Variants of a minibinder against an actinomycete RelE/RelB antitoxin

Target, the antitoxin of a RelE/RelB toxin-antitoxin system from Actinomycetes: MSPETSRHYASFTDARTHLRDVLDAAESGHTVTLMREGARSAVVSADRLRSFLAESLPSQAQVAHEDGAFVVFLANRPFVSEGATLDEALDDLVVSLREYALDWEDHLGKAPNHSGEWGLVQLINLSTDEQLADWVRAAQ

Starting binder, 75 residues: MTVEELVAKAKKHYKERFGQDALDEIFDDVPSDNLEKAVEYLEALAKNGDNSAYVEASEYKEMAYFMRKLLREAV

Co-folded model of the target and the binder:
Amino acid sequence: MSPETSRHYASFTDARTHLRDVLDAAESGHTVTLMREGARSAVVSADRLRSFLAESLPSQAQVAHEDGAFVVFLANRPFVSEGATLDEALDDLVVSLREYALDWEDHLGKAPNHSGEWGLVQLINLSTDEQLADWVRAAQ
Amino acid sequence: MTVEELVAKAKKHYKERFGQDALDEIFDDVPSDNLEKAVEYLEALAKNGDNSAYVEASEYKEMAYFMRKLLREAV
Repeated sequence: MSPETSRHYASFTDARTHLRDVLDAAESGHTVTLMREGARSAVVSADRLRSFLAESLPSQAQVAHEDGAFVVFLANRPFVSEGATLDEALDDLVVSLREYALDWEDHLGKAPNHSGEWGLVQLINLSTDEQLADWVRAAQ
Repeated sequence: MTVEELVAKAKKHYKERFGQDALDEIFDDVPSDNLEKAVEYLEALAKNGDNSAYVEASEYKEMAYFMRKLLREAV
């Protein structure tokens, strides 16, 4: 690492000038912090953050087969989905998770009963549909 | 079984699963005189969403799923 590579950039102008170094450091698994107008932000690898969140927030999904349909539940969160096949039930669950993340960002994140769900929302936003389905399957 | 009784069972289910009371808002406008219509109302809210500041769409879906299961088992 060169002596000129920083893990902290005190201004917008400094960060902009060294953006390639910021992105390279994040890709390498380092955290870069940036200061802009009194707000401190972090740049990290999205893939590494997603993996950490997925491990830290296991889905705890359960699967049942009832009356010819597959039913998928999350044990500690009010998510339930149904489908004629397991894949269809998982697709329905992924849609519900996407809708929750959007509603959280729009207004629910301000409510006391939802404000603690930031980590789940980031996991949803950083994941592909396939990664979310795999996150659900991993509990099985 | 009445709609009031069905709603009471759904609230008990929520408390058992999540350790806290369901928001009363979930049930505010549930039709009171027809079991099937009560469940269909919540299914519609889950599908189409609403503008609640506190209730997420998946809570309506969870309650509707449980209530429909109870109707099937009440044979």

The site on the target centred on a hydrophobic patch of strand and loop residues: Val71, Phe73, Pro78, Phe79 and Val80. Beside it lay a helical region bearing Asp92, Glu99, Tyr100 and Asp103, followed by a stretch from His107 to His114. The binder met this surface with helix 1, helix 3 and the loop preceding helix 3.

Each effect was judged from a predicted interface, so structures and outcomes alike were computed, not measured. Every variant was made from, and compared with, the best design so far, called the reference.

The first variant combined Arg17Gln in helix 1 with Asn51Ser in the loop, and computed binding went up. Arg17 had hydrogen-bonded to the backbone of target Leu74 and Ala75, and Gln17 kept only the bond to Ala75. Ser51 formed a hydrogen bond to target His107, where Asn51 had made no steady contact. That bond may have helped anchor the loop, although the two changes were not tested separately. Both were carried forward.

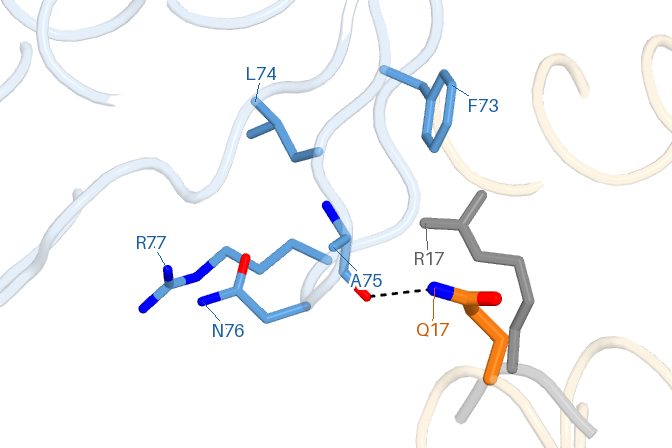
Arg17Gln beside target residues Phe73 to Arg77, with the old side chain in gray, the new one in orange and the target's residues in blue. Throughout, dashed lines are the polar contacts of just the one model drawn; the text counts only contacts that most of the models share.

Lys69Tyr, in helix 3, made the design far less likely to bind, by the model. Lys69 had formed a salt bridge with target Glu66, whereas the variant could not be placed reliably on the target. A bulky, rigid ring may have been hard to accommodate, but there were no dependable new contacts to confirm this.

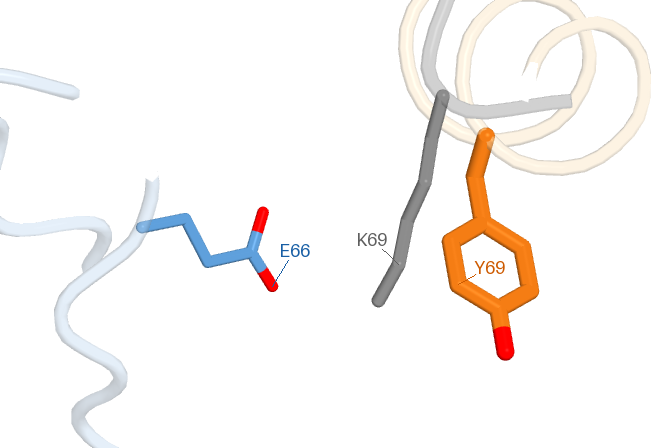
Lys69Tyr shown with target Glu66.

With Ser52Lys, in the loop, computed binding fell sharply. Ser52 had hydrogen-bonded to target His107 through its backbone, and the variant yielded no trustworthy arrangement of the two chains. Lysine offers the same backbone groups, so its length or charge may have disturbed the loop.

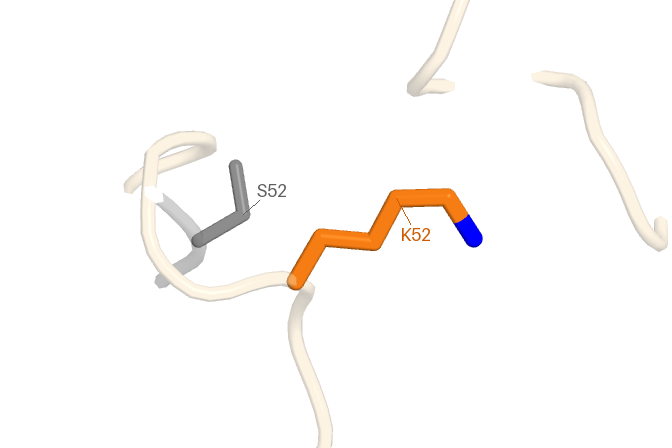
Ser52Lys, with no target residue near enough to be drawn.

Glu62Ile, in helix 3, lowered computed binding. Glu62 had rested against target Pro78, while isoleucine also reached target Phe73, Phe79 and Val80. Binder Gln17 exchanged its bond to target Ala75 for one to target Gln62. The extra hydrophobic contact brought no net benefit, perhaps because a branched side chain crowded the space between the helix and the patch.

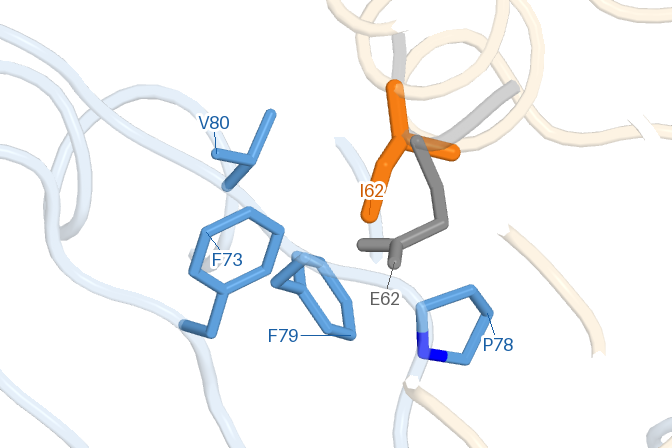
Glu62Ile among target Phe73, Pro78, Phe79 and Val80.

Tyr65Leu, a turn further along helix 3, left the design much less likely to bind, by the model. Tyr65 had lain against target Val71 and Val80 and hydrogen-bonded to target Glu66. No reliable complex was predicted with leucine, which is hydrophobic but probably could not cover the strands as a broad, flat ring did.

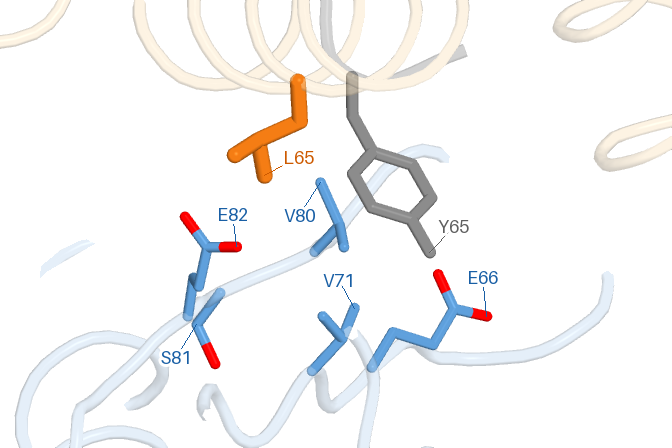
Tyr65Leu with target Glu66, Val71, Val80, Ser81 and Glu82.

Glu62Ala raised computed binding. Alanine kept the contact with target Pro78, and binder Gln17 and Phe18 both settled against target Phe73. Gln17 again switched its hydrogen bond to target Gln62, while binder Lys61 lost a bond to the backbone of target Val80. The new helix 1 contacts had also appeared with isoleucine, so they could not alone explain the gain. More plausibly, a small, helix-favoring residue removed a charge from the hydrophobic patch without crowding it. This variant became the reference.

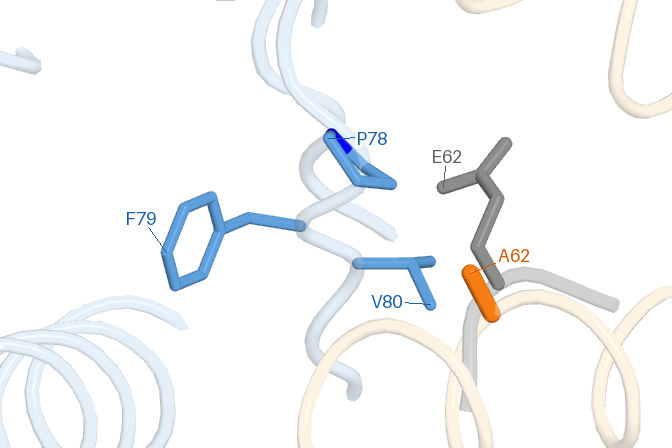
Glu62Ala facing target Pro78, Phe79 and Val80.

Phe18Leu in helix 1 and Ala57Lys in helix 3 were made together, and computed binding dropped steeply. Phe18 had contacted target Phe73, Arg77, Pro78 and Phe79, whereas Leu18 made only a backbone hydrogen bond to target Asn113, suggesting a shifted binder. Binder Gln17 also lost target Gln62 and Phe73. Residue 57 only grazed target Glu99 before and after. Loss of the aromatic packing seemed the likelier cause, though neither change was isolated.

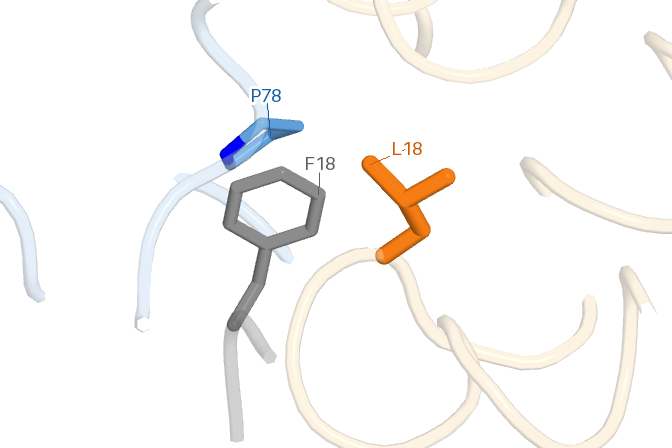
Phe18Leu near target Pro78, with the old binder superimposed on the new pose.

Pairing Val55Met in the loop with Ser58Ile in helix 3 gave a design far less likely to bind, by the model. Val55 had only brushed target Leu108, but Met55 lay against target Pro78, Tyr100, Leu108 and His114. Ile58 kept contact with target Phe79 and added Ser96 and Tyr100, but lacked the serine's hydrogen bond to the backbone of target Pro78. Binder Tyr54 lost its hold on target Ala111 and His114. Together, the larger side chains may have displaced the loop while sacrificing a well-placed polar bond.

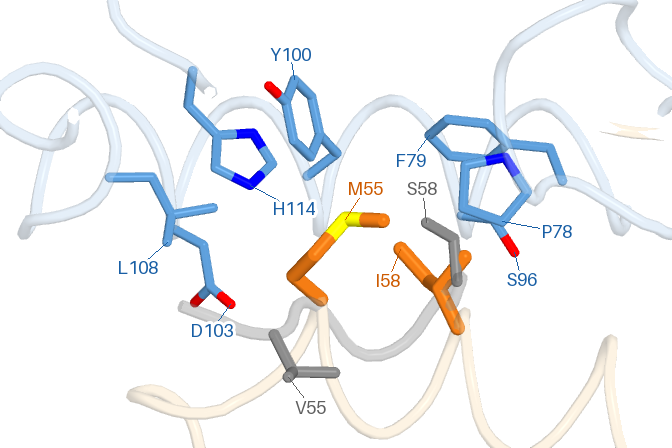
Val55Met and Ser58Ile with target Pro78, Phe79, Ser96, Tyr100, Asp103, Leu108 and His114.

Glu56Leu, in the loop, caused a large fall in computed binding. Glu56 had touched target Tyr100 and Leu108 while lying close to the like charges of target Glu99 and Asp103. Leucine removed that repulsion and contacted target Tyr100, Leu108 and His114. However, binder Ser51 lost its bond to target His107, and binder Tyr54 lost target Ala111 and Asn113. Accommodating a bulky hydrophobic group apparently cost the loop its other attachments.

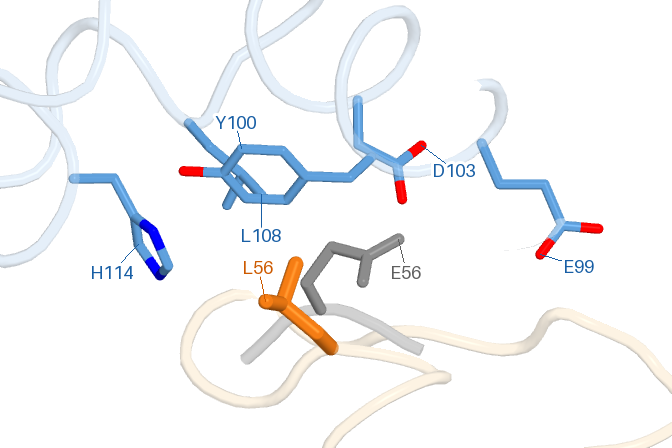
Glu56Leu amid target Glu99, Tyr100, Asp103, Leu108 and His114.

After Val55Trp, computed binding was much lower. Valine had made only a glancing contact with target Leu108, and tryptophan did little more, skimming target Leu108 and His114. Neighboring binder Glu56 lost contact with target Asp103. The large ring gained no real packing, but the contacts did not explain the size of the loss.

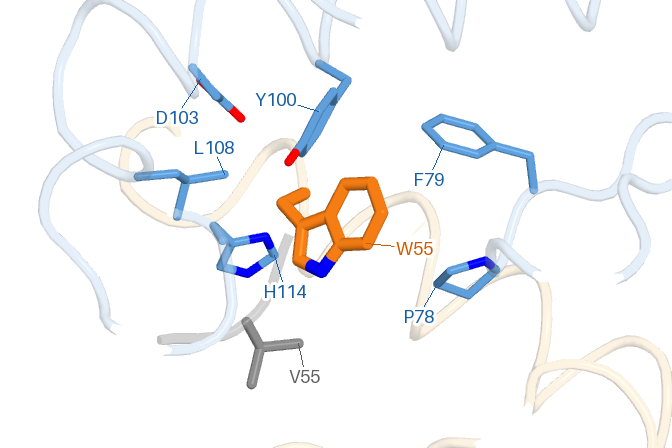
Val55Trp with target Pro78, Phe79, Tyr100, Asp103, Leu108 and His114, the old binder being overlaid on the new pose.

Ser52Asp made the design less likely to bind, by the model. The backbone hydrogen bond to target His107 persisted, so the contacts offered no explanation. Since substitutions of either charge had now fared worse, the loop may have preferred a small, neutral residue here.

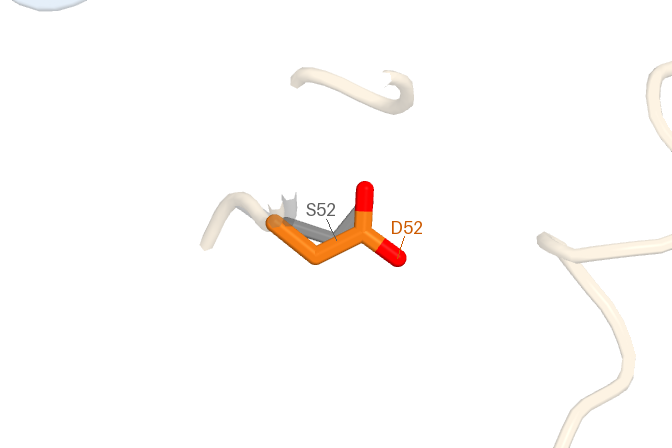
Ser52Asp, with no target residue within drawing distance.

Glu59Lys, in helix 3, sent computed binding far down. Both side chains lay against target Pro78, but only glutamate hydrogen-bonded to target His114. In the variant, binder Glu56 took over that histidine and no longer sat near target Glu99 and Asp103. This relief did not compensate, suggesting that the bond from position 59 helped set helix 3 in place.

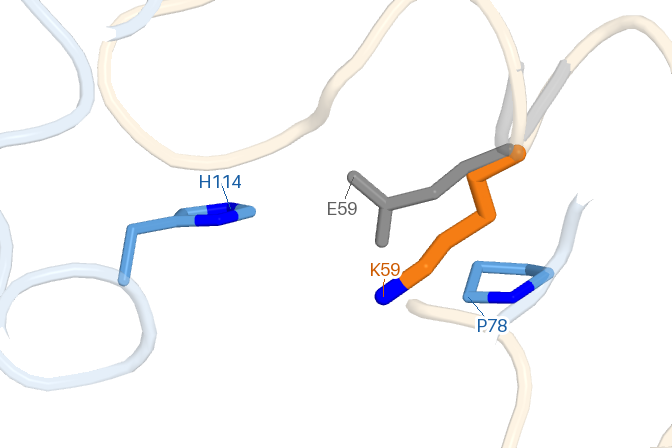
Glu59Lys beside target Pro78 and His114.

With Glu56Ser, the design was more likely to bind, by the model. Serine kept the contact with target Tyr100, gave up that with Leu108, and brought no negative charge near target Glu99 and Asp103. Binder Ser51 gained a hydrogen bond to target Asp103 while retaining His107. Unlike leucine, the small polar residue seemed to relieve the repulsion without unsettling the loop. The change was kept in the new reference.

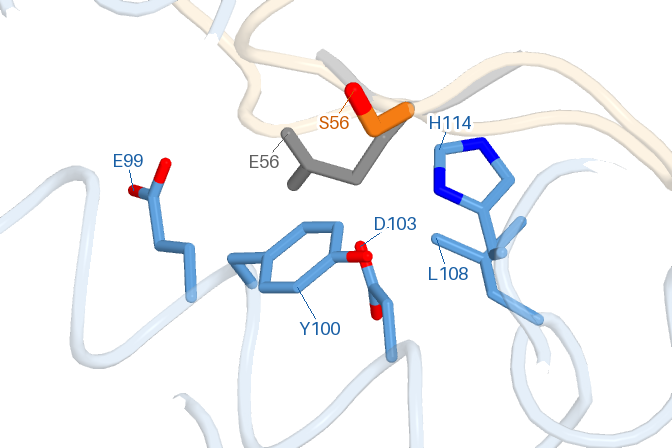
Glu56Ser with target Glu99, Tyr100, Asp103, Leu108 and His114.

Val55His reduced computed binding. Like valine, histidine scarcely reached target Leu108 and His114, and the only new contact was between binder Phe66 and target Phe73. These contacts did not account for the decline, although it matched the other variants with a larger residue at position 55.

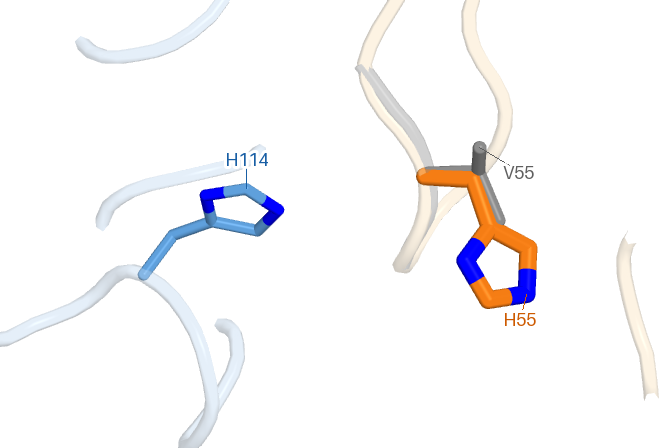
Val55His next to target His114.

Gln17Arg and Tyr65Phe together left computed binding about unchanged, and the reference was retained. Arg17 made the same contacts as glutamine, with target Gln62 and Phe73. Phe65 lost the hydrogen bond to target Glu66 but still covered target Val71, Phe73, Val80 and Glu82. Set beside Tyr65Leu, this suggested that the ring mattered more than its hydroxyl, although the two changes could have offset each other.

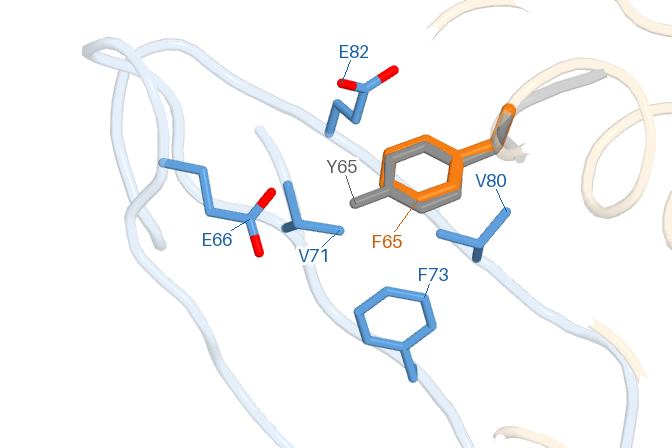
Tyr65Phe with target Glu66, Val71, Phe73, Val80 and Glu82.

The variant carrying Gln17Leu and Ala62Asp was far less likely to bind, by the model. Leu17 lost the glutamine's contacts with target Gln62 and Phe73 and only just reached target Ala75. Asp62 still touched target Pro78, but returned a negative charge to the hydrophobic patch. Binder Phe18 lost target Phe73 and Phe79, and binder Gln20 lost its bond to the backbone of target Asn76. Either change could have loosened helix 1.

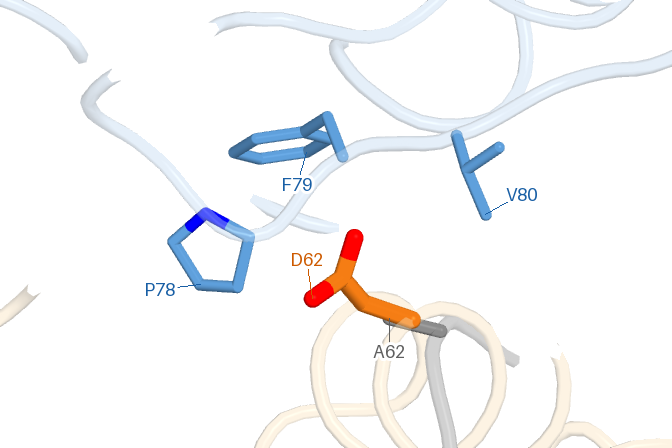
Ala62Asp opposite target Pro78, Phe79 and Val80.

Ser56Ile lowered computed binding greatly. Serine had touched only target Tyr100, while isoleucine also reached target Phe79, Leu108 and His114. Binder Glu59 lost its bond to that histidine, and binder Ala62 lost contact with target Pro78. As with leucine, hydrophobic bulk here appeared to gain local contacts at its neighbors' expense.

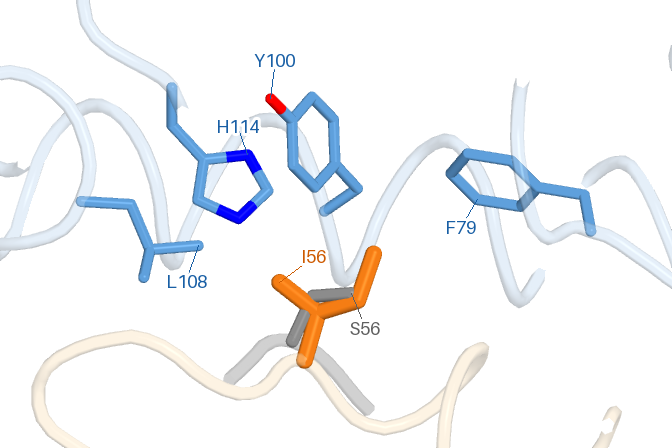
Ser56Ile among target Phe79, Tyr100, Leu108 and His114.

Lys69Thr left the design about as likely to bind, by the model, and was not carried forward. The salt bridge to target Glu66 disappeared, and threonine made no lasting contact with the target. The bridge therefore seemed dispensable, and the earlier loss with Lys69Tyr more probably arose from the tyrosine itself.

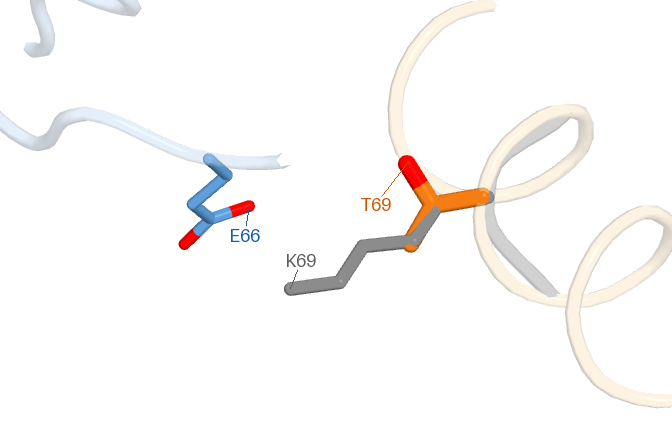
Lys69Thr shown with target Glu66.

The best design overall carried Arg17Gln, Asn51Ser, Glu56Ser and Glu62Ala. By the model, it was far more likely to bind than the starting binder, and its interface was predicted with confidence.

Final binder: MTVEELVAKAKKHYKEQFGQDALDEIFDDVPSDNLEKAVEYLEALAKNGDSSAYVSASEYKAMAYFMRKLLREAV

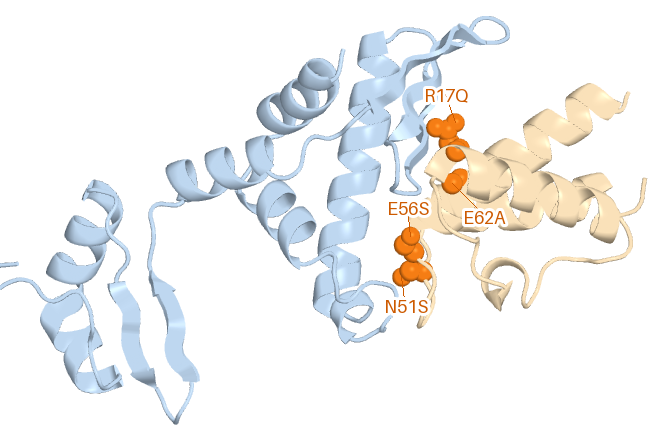
The final complex, with the target in pale blue, the binder in pale orange and the side chains that differ from the start as orange spheres.

Taken together, the predictions favored aromatic rings at binder positions 18 and 65 to cover the target's hydrophobic patch, with a small, uncharged residue at 62 against target Pro78. Polar contacts surrounded this core: glutamine, or possibly arginine, at 17 reached target Gln62, binder Ser58 bonded to the backbone of target Pro78, and binder Glu59 engaged target His114. In the binder's loop, the favored arrangement had serines at 51, 52 and 56 and valine at 55, with Tyr54 lying along target Ala111 to His114. The salt bridge from position 69, and probably the hydroxyl at 65, mattered little. The predictions disfavored acidic residues at 56 and 62, either charge at 52, lysine at 59 and tyrosine at 69. They also disfavored bulky replacements at 55, 56 and 62, even those that touched more of the target.